# Side-chain substitutions in a minibinder against L-rhamnose mutarotase

The target is L-rhamnose mutarotase from Alphaproteobacteria.

Target sequence: MRHCLALDLVDDADAIARYEAWHAPGAVPAAVTRSIRDADIIDMEIWRAHDRLFMIMETGPGFSPNAKAAADMASEDVQAWERLMWEFQRPLPQAAPGEKWVAMRRIYALSQQPS

Starting binder sequence: PTDEEIKAILDPKMTALKAEIERLIAETKAAPNMDPHERPQIIMQLNYMYRFLTNLQADPDAPVDVLKTAVAAVAKFNEEVKAVLAAQ

Predicted complex (target, then binder):
Amino acid sequence: MRHCLALDLVDDADAIARYEAWHAPGAVPAAVTRSIRDADIIDMEIWRAHDRLFMIMETGPGFSPNAKAAADMASEDVQAWERLMWEFQRPLPQAAPGEKWVAMRRIYALSQQPS
Amino acid sequence: PTDEEIKAILDPKMTALKAEIERLIAETKAAPNMDPHERPQIIMQLNYMYRFLTNLQADPDAPVDVLKTAVAAVAKFNEEVKAVLAAQ
């Protein structure tokens, strides 16, 4: 299943460069990558335009957002990563209290168009 | 015990943790000497945990193991915030 999510960054060139550096291959802590794979997330990408992020992820049938969130809360290494990420991240103005990545609604799909 | 019996035990614990979170948010906002970088991070984390427990309570299919893990993790975080506030 495909999920698309939005999040903003603090609009500072140095902070944006550091955020990208933390996501370079091998820079993300192993516990974070393991959490993603353990949650039956088959693939995940983060894309940036200016101070805006787009995440796209593909999930398998075993994916449970609540189970992943609970496991991440119990992991000190994941929590340390989330505290670090919070220095760079800026929730959308429409995000609810405590919401970071906001799920996007698909409004167009070519596959659903008439032949 | 059945999953329903365990959920009946865990639901009031989640409600109590959420009430505690509400008090901790108010105390963190009111703390006069808290590091201005630390204050918004603690408030964001408290709001995240409140939202997470609310979503779990609203989900009739939430697995018992997930509920137990969430309760333990939120309880631990609330104690850490209390320790930070006590150190002010």

All structures and outcomes described here are computed predictions, not measurements.

## Step 1: Tyr48His

Tyr48His against the starting design, which is the first template, gives a tie in predicted binding. Tyr48, on the binder's second helix, rests against target Met73 and Gly98. Histidine keeps the Gly98 contact and adds a hydrogen bond to that residue's backbone, but it gives up Met73, and binder Met44 loses target Lys100. The polar gain may roughly offset the lost packing. The template stays as it is.

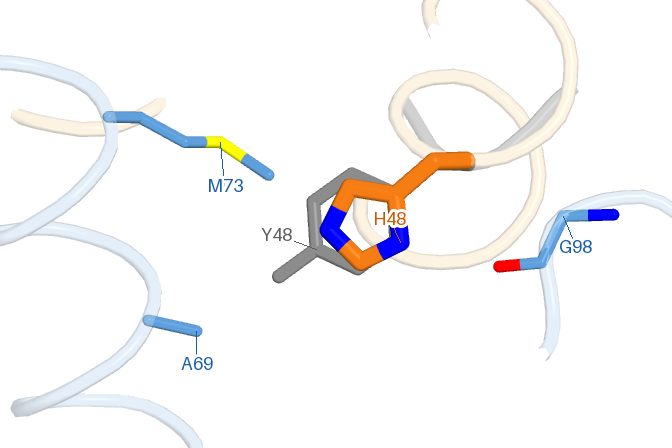
Tyr48His near target Ala69, Met73 and Gly98, with the old side chain in gray, the new one in orange and target residues in blue. In every panel, a dashed line is a polar contact in that particular model; the text goes by what most predictions agree on, which may be fewer bonds.

## Step 2: Ala70Trp

With Ala70Trp in place, predicted binding falls sharply. Binder Ala70, on the third helix, only grazes the target's own Ala70. The tryptophan variant cannot be placed reliably on the target, so it offers no contacts to compare. A plausible reading is that a space suited to a methyl group cannot hold an indole ring. Alanine is retained.

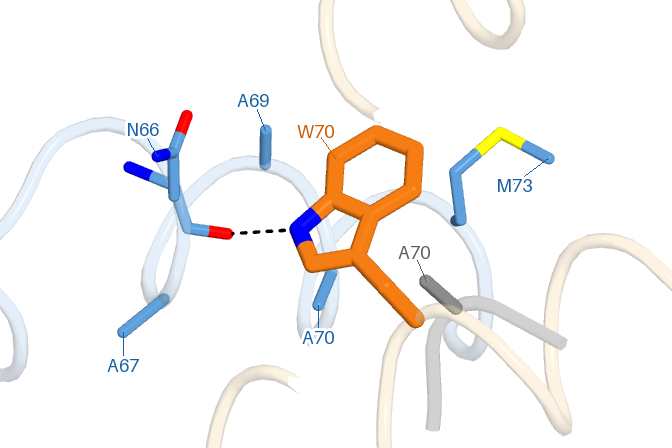
Ala70Trp with target Asn66, Ala67, Ala69, Ala70 and Met73.

## Step 3: Gln45Tyr

Carrying Gln45Tyr, the binder is predicted to bind less well than the template. Gln45, on the second helix, has no consistent partner in this template, whereas tyrosine lies against target Arg83 and Trp86 and hydrogen-bonds to the Arg83 backbone. Elsewhere, however, binder Met44 loses target Gly98 and Lys100, and binder Val66 loses target Asn66. The ring may make its contacts at the price of unseating other parts of the interface, and it is not kept.

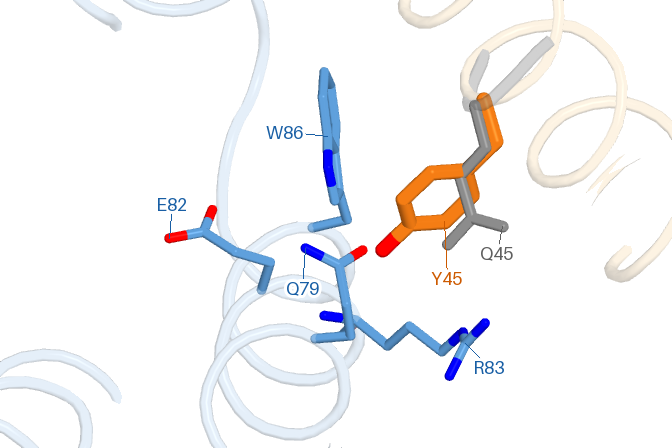
Gln45Tyr with target Gln79, Glu82, Arg83 and Trp86.

## Step 4: Phe52Trp

Introducing Phe52Trp decreases the binder's computed affinity for the target. Phe52, on the second helix, covers target Asn66, Ala69, Ala70 and Met73. Tryptophan keeps most of this packing and hydrogen-bonds to Asn66. The hydrogen bond from binder Asp59 to target Asn66 disappears, though, as does the salt bridge between binder Lys76 and target Glu76. The larger ring probably fits this patch poorly, and the template is unchanged.

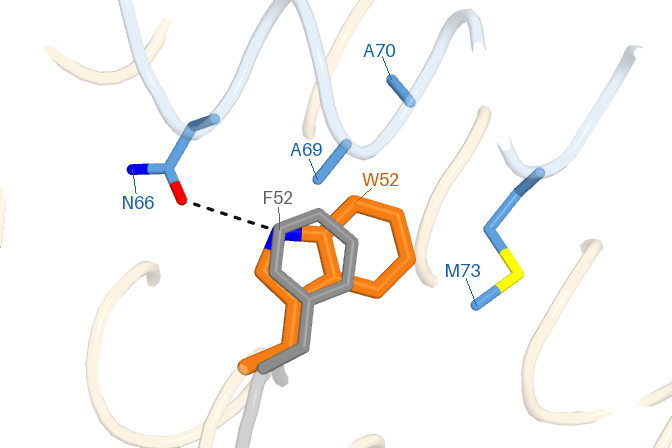
Phe52Trp beside target Asn66, Ala69, Ala70 and Met73.

## Step 5: Tyr48Phe

The predicted consequence of Tyr48Phe is strengthened binding. Removing the hydroxyl leaves the ring against target Met73 and Gly98, as before. Binder Met44 gains a contact with target Pro91, while binder Arg51 no longer lies against target Glu99 and binder Asp59 loses its hydrogen bond to target Asn66. These mixed changes do not clearly explain the gain. The Phe48 variant becomes the template.

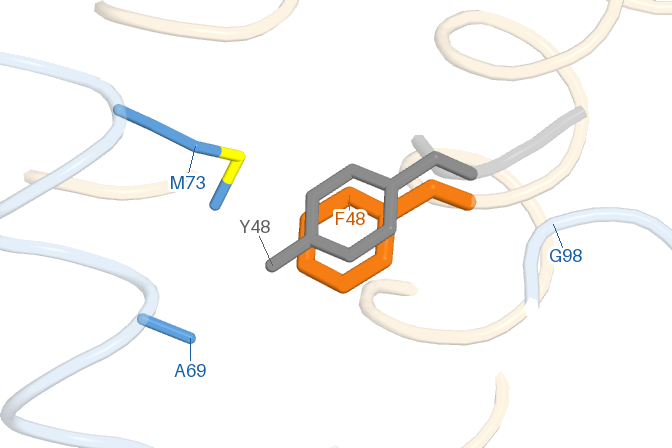
Tyr48Phe beside target Ala69, Met73 and Gly98.

## Step 6: Gln41Ile

When Gln41Ile is set against the template, the advantage in modelled binding goes to the template. There, Gln41 on the second helix touches target Arg83 and Trp86 and hydrogen-bonds to the Arg83 backbone. Isoleucine retains only Trp86. Shorter, branched near the backbone and lacking an amide, it seems unable to replace what glutamine offers Arg83. Binder Arg51 regains its packing with target Glu99, but the substitution is dropped.

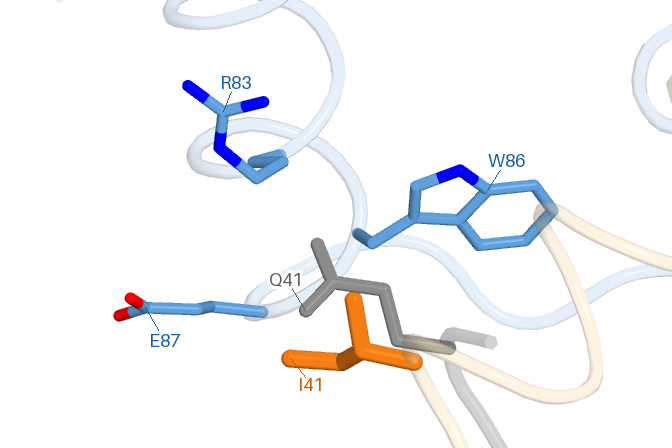
Gln41Ile with target Arg83, Trp86 and Glu87.

## Step 7: Gln41Tyr

With Gln41Tyr in place, predicted binding rises. Tyrosine contacts both target Arg83 and Trp86, although the backbone hydrogen bond is gone and binder Met44 parts from target Pro91. An aromatic ring presents a broad, rigid face that generally pairs well with arginine and tryptophan side chains, and this may more than repay the lost bond. Tyr41 joins Phe48 in the template.

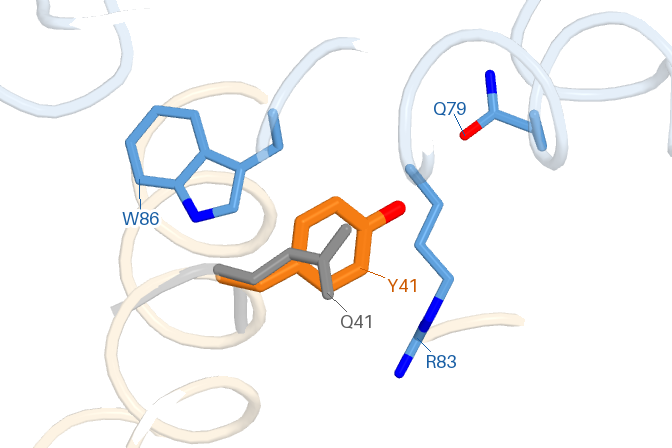
Gln41Tyr with target Gln79, Arg83 and Trp86.

## Step 8: Phe48Met

Carrying Phe48Met, the binder is essentially unchanged in computed binding relative to the template. Methionine stays against target Gly98 but lacks the ring's contact with target Met73. That contact therefore appears dispensable, and a flexible chain seems to cover the exposed backbone at this glycine about as well as a ring does. With no gain, the template keeps Phe48.

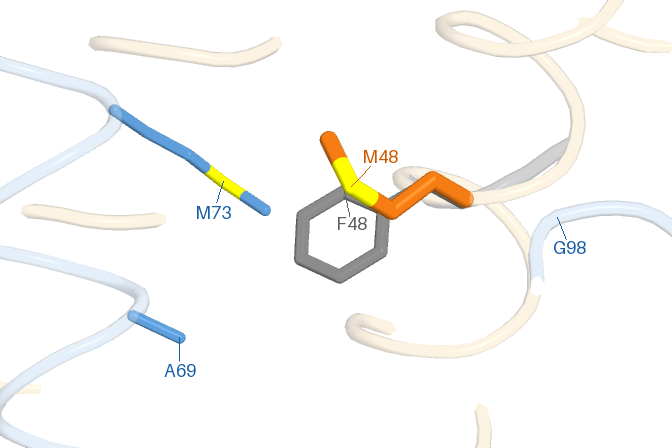
Phe48Met near target Ala69, Met73 and Gly98.

## Step 9: Thr28Val

Introducing Thr28Val leaves the predicted affinity about where it was. The position lies on the binder's first helix, and neither threonine nor valine makes a lasting contact with the target. Exchanging a hydroxyl for a methyl group preserves the side chain's shape, so little effect is expected away from the interface. Thr28 remains.

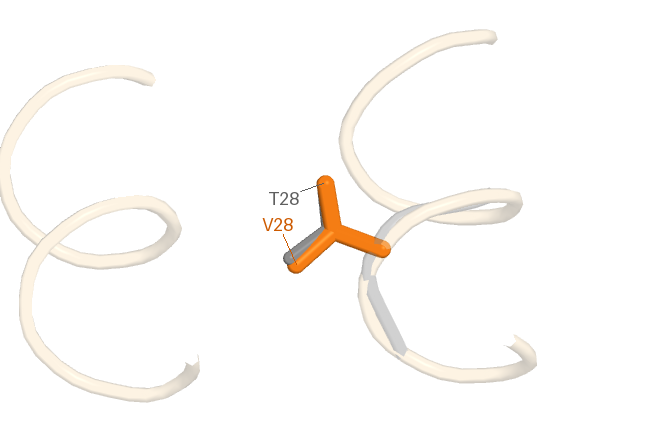
Thr28Val, with no target residue near enough to be drawn.

## Step 10: Thr69Tyr

The modelled consequence of Thr69Tyr is greatly weakened binding. Thr69, on the binder's third helix, sits against target Ala70, and tyrosine does the same, so the contacts alone do not account for the loss. One possibility is that the helices approach too closely here for a large ring, as suggested for neighbouring binder position 70. Threonine is retained.

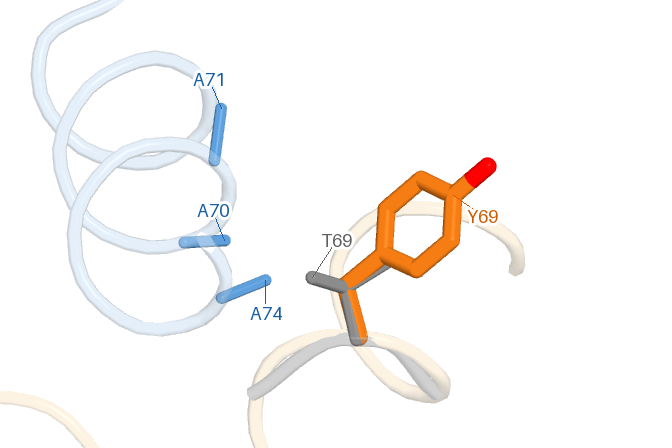
Thr69Tyr with target Ala70, Ala71 and Ala74.

## Step 11: Leu56Tyr

In a comparison of Leu56Tyr with the template, predicted binding favors the template. Leu56, late in the binder's second helix, touches target Asn66. Tyrosine meets the same residue, and its ring and hydroxyl find no further partner. The contacts leave the decline unexplained, though the extra bulk may be awkward here. Leucine stays.

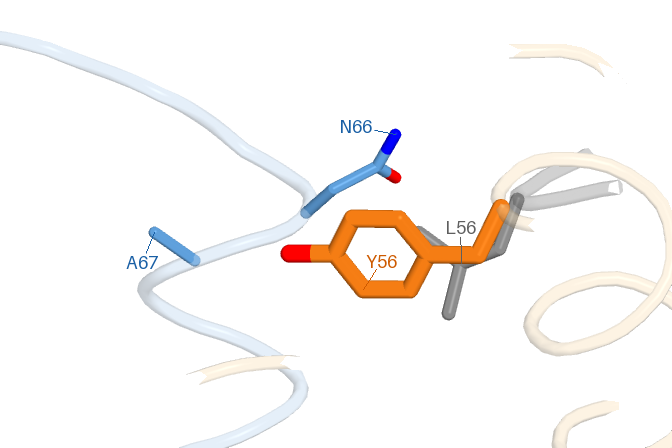
Leu56Tyr beside target Asn66 and Ala67.

## Step 12: Tyr41Val

With Tyr41Val in place, computed binding falls steeply. Valine still touches target Arg83 and Trp86, but it has much less surface to offer than tyrosine. Binder Met44 loses target Gly98 and Lys100, and binder Gln45 loses the hydrogen bond it makes to target Gln79 in the template. Binder Arg51 gains packing and a salt bridge with target Glu99, without making up the deficit. The ring may help seat this whole stretch of helix, and Tyr41 is kept.

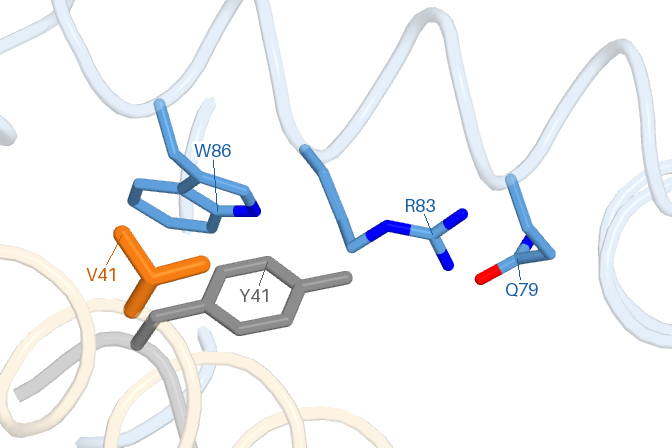
Tyr41Val near target Gln79, Arg83 and Trp86.

## Step 13: Phe48Asn

Carrying Phe48Asn, the binder is predicted to bind about as well as the template. Like histidine in step 1, asparagine gives up target Met73 while touching target Gly98 and hydrogen-bonding to its backbone. Binder Arg51 also forms a salt bridge with target Glu99. Polar interactions with this target loop can apparently stand in for nonpolar packing, but they bring no net benefit, so Phe48 remains.

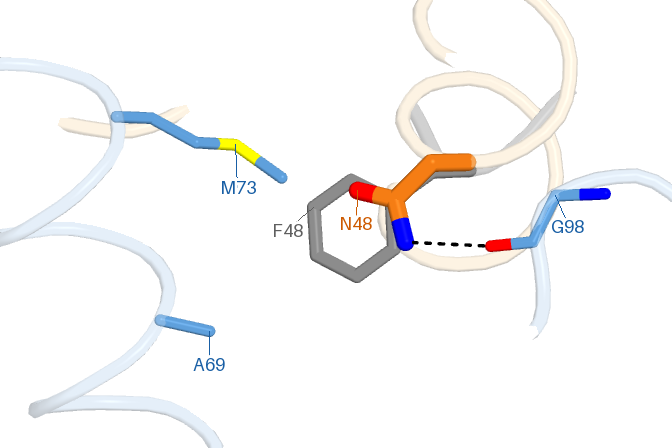
Phe48Asn with target Ala69, Met73 and Gly98.

## Step 14: Tyr41Met

Introducing Tyr41Met lowers the binder's expected affinity. Methionine reaches target Arg83 and Trp86 just as tyrosine does, so the identity of the partners does not explain the difference. Taken with the isoleucine and valine results, it suggests that hydrophobicity alone is insufficient and that this site prefers a flat aromatic face. The template keeps Tyr41.

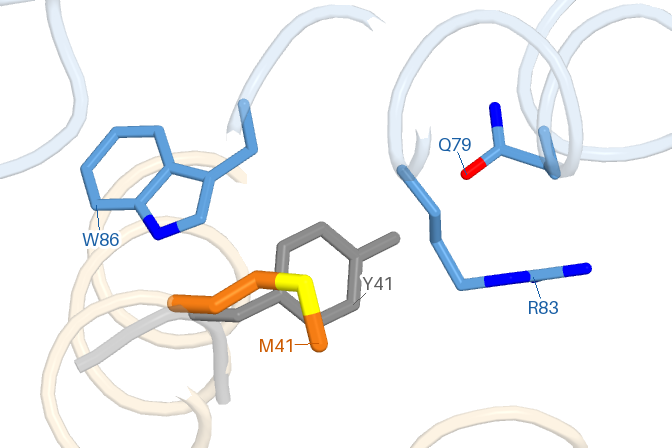
Tyr41Met beside target Gln79, Arg83 and Trp86.

## Step 15: Phe52Leu

Phe52Leu results in stronger predicted binding. Leucine keeps target Asn66 and Ala69 and relinquishes target Ala70 and Met73. In exchange, binder Phe48 now reaches target Ala69, and binder Ala73 reaches target Ala74. A smaller side chain may let the surrounding surfaces settle together, a reading consistent with the loss seen for tryptophan in step 4. Leu52 is carried forward with Tyr41 and Phe48.

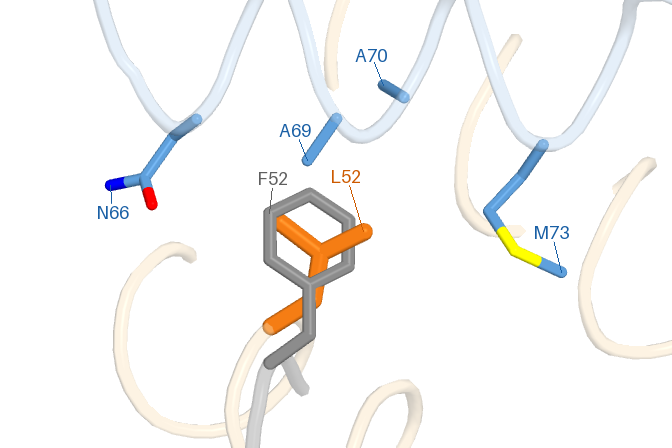
Phe52Leu with target Asn66, Ala69, Ala70 and Met73.

## Step 16: Leu52Arg

Between Leu52Arg and the template, the template holds a large advantage in modelled binding. Arginine keeps target Ala69 but loses target Asn66, and farther along the helix binder Met44 separates from target Gly98, Glu99 and Lys100. A long, charged side chain that finds no acidic partner is probably costly to accommodate here and may shift the helix away from the target loop. The substitution is discarded.

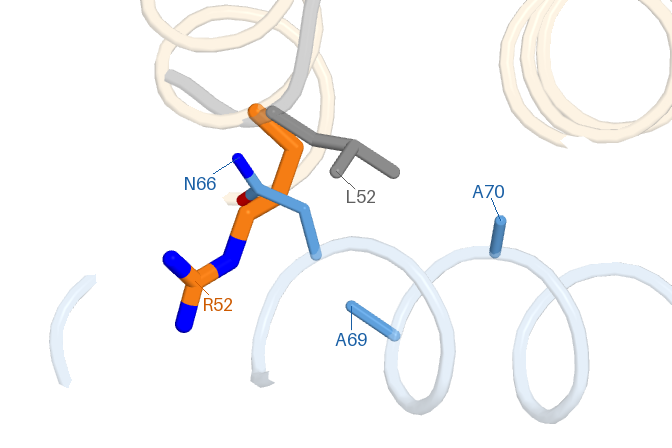
Leu52Arg near target Asn66, Ala69 and Ala70.

## Step 17: Asn47Leu

With Asn47Leu in place, predicted binding stays level. Either side chain reaches from the second helix to target Pro97. With leucine, binder Phe48 and Arg51 both lose contact with target Gly98. A more hydrophobic partner for the proline ring may balance those losses, or they may simply matter little. Asn47 is retained.

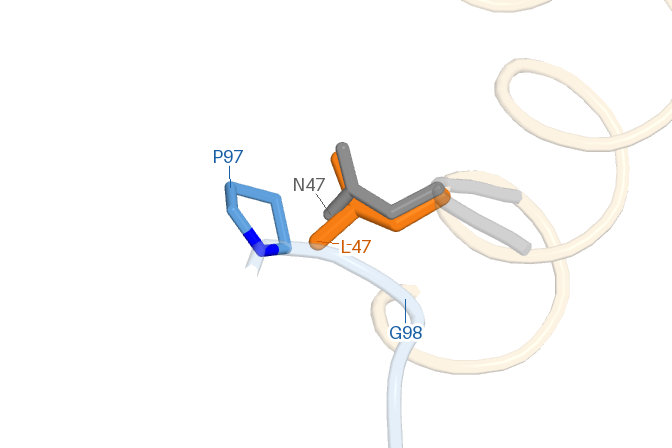
Asn47Leu beside target Pro97 and Gly98.

## The final design and what the predictions favor

The best design overall carries Gln41Tyr, Tyr48Phe and Phe52Leu. It is predicted to bind far better than the starting design, and its interface is modelled with confidence.

Final binder sequence: PTDEEIKAILDPKMTALKAEIERLIAETKAAPNMDPHERPYIIMQLNFMYRLLTNLQADPDAPVDVLKTAVAAVAKFNEEVKAVLAAQ

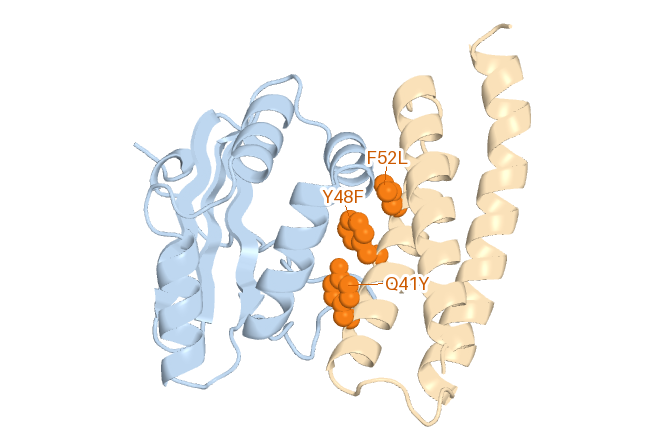
The whole final complex, with the target in pale blue, the binder in pale orange and the side chains that differ from the start as orange spheres.

The binder's second helix carries most of the interface. At position 41, facing target Arg83 and Trp86, the predictions favor the aromatic ring of tyrosine over glutamine or a nonaromatic hydrophobic residue. At position 52, facing target Asn66 and Ala69, they favor a moderately sized nonpolar side chain: leucine outranks phenylalanine, which outranks tryptophan, and arginine is strongly disfavored.

Binder position 48, over target Gly98, is more permissive. Phenylalanine is preferred to tyrosine, yet methionine and asparagine do about as well as phenylalanine, and neighbouring position 47 accepts asparagine or leucine. Binder Met44 spans target Trp86 and the loop from Gly98 to Lys100. Several weaker variants lose its hold on that loop, although no substitution tests Met44 directly.

On the third helix, binder Val66, Thr69 and Ala73 meet an alanine-rich target helix, and binder Lys76 pairs with target Glu76. The predictions favor keeping binder positions 69 and 70 small, and avoiding tyrosine at positions 45 and 56. Overall, they reward an aromatic face beside target Trp86 and modestly sized side chains opposite target Asn66 to Ala70.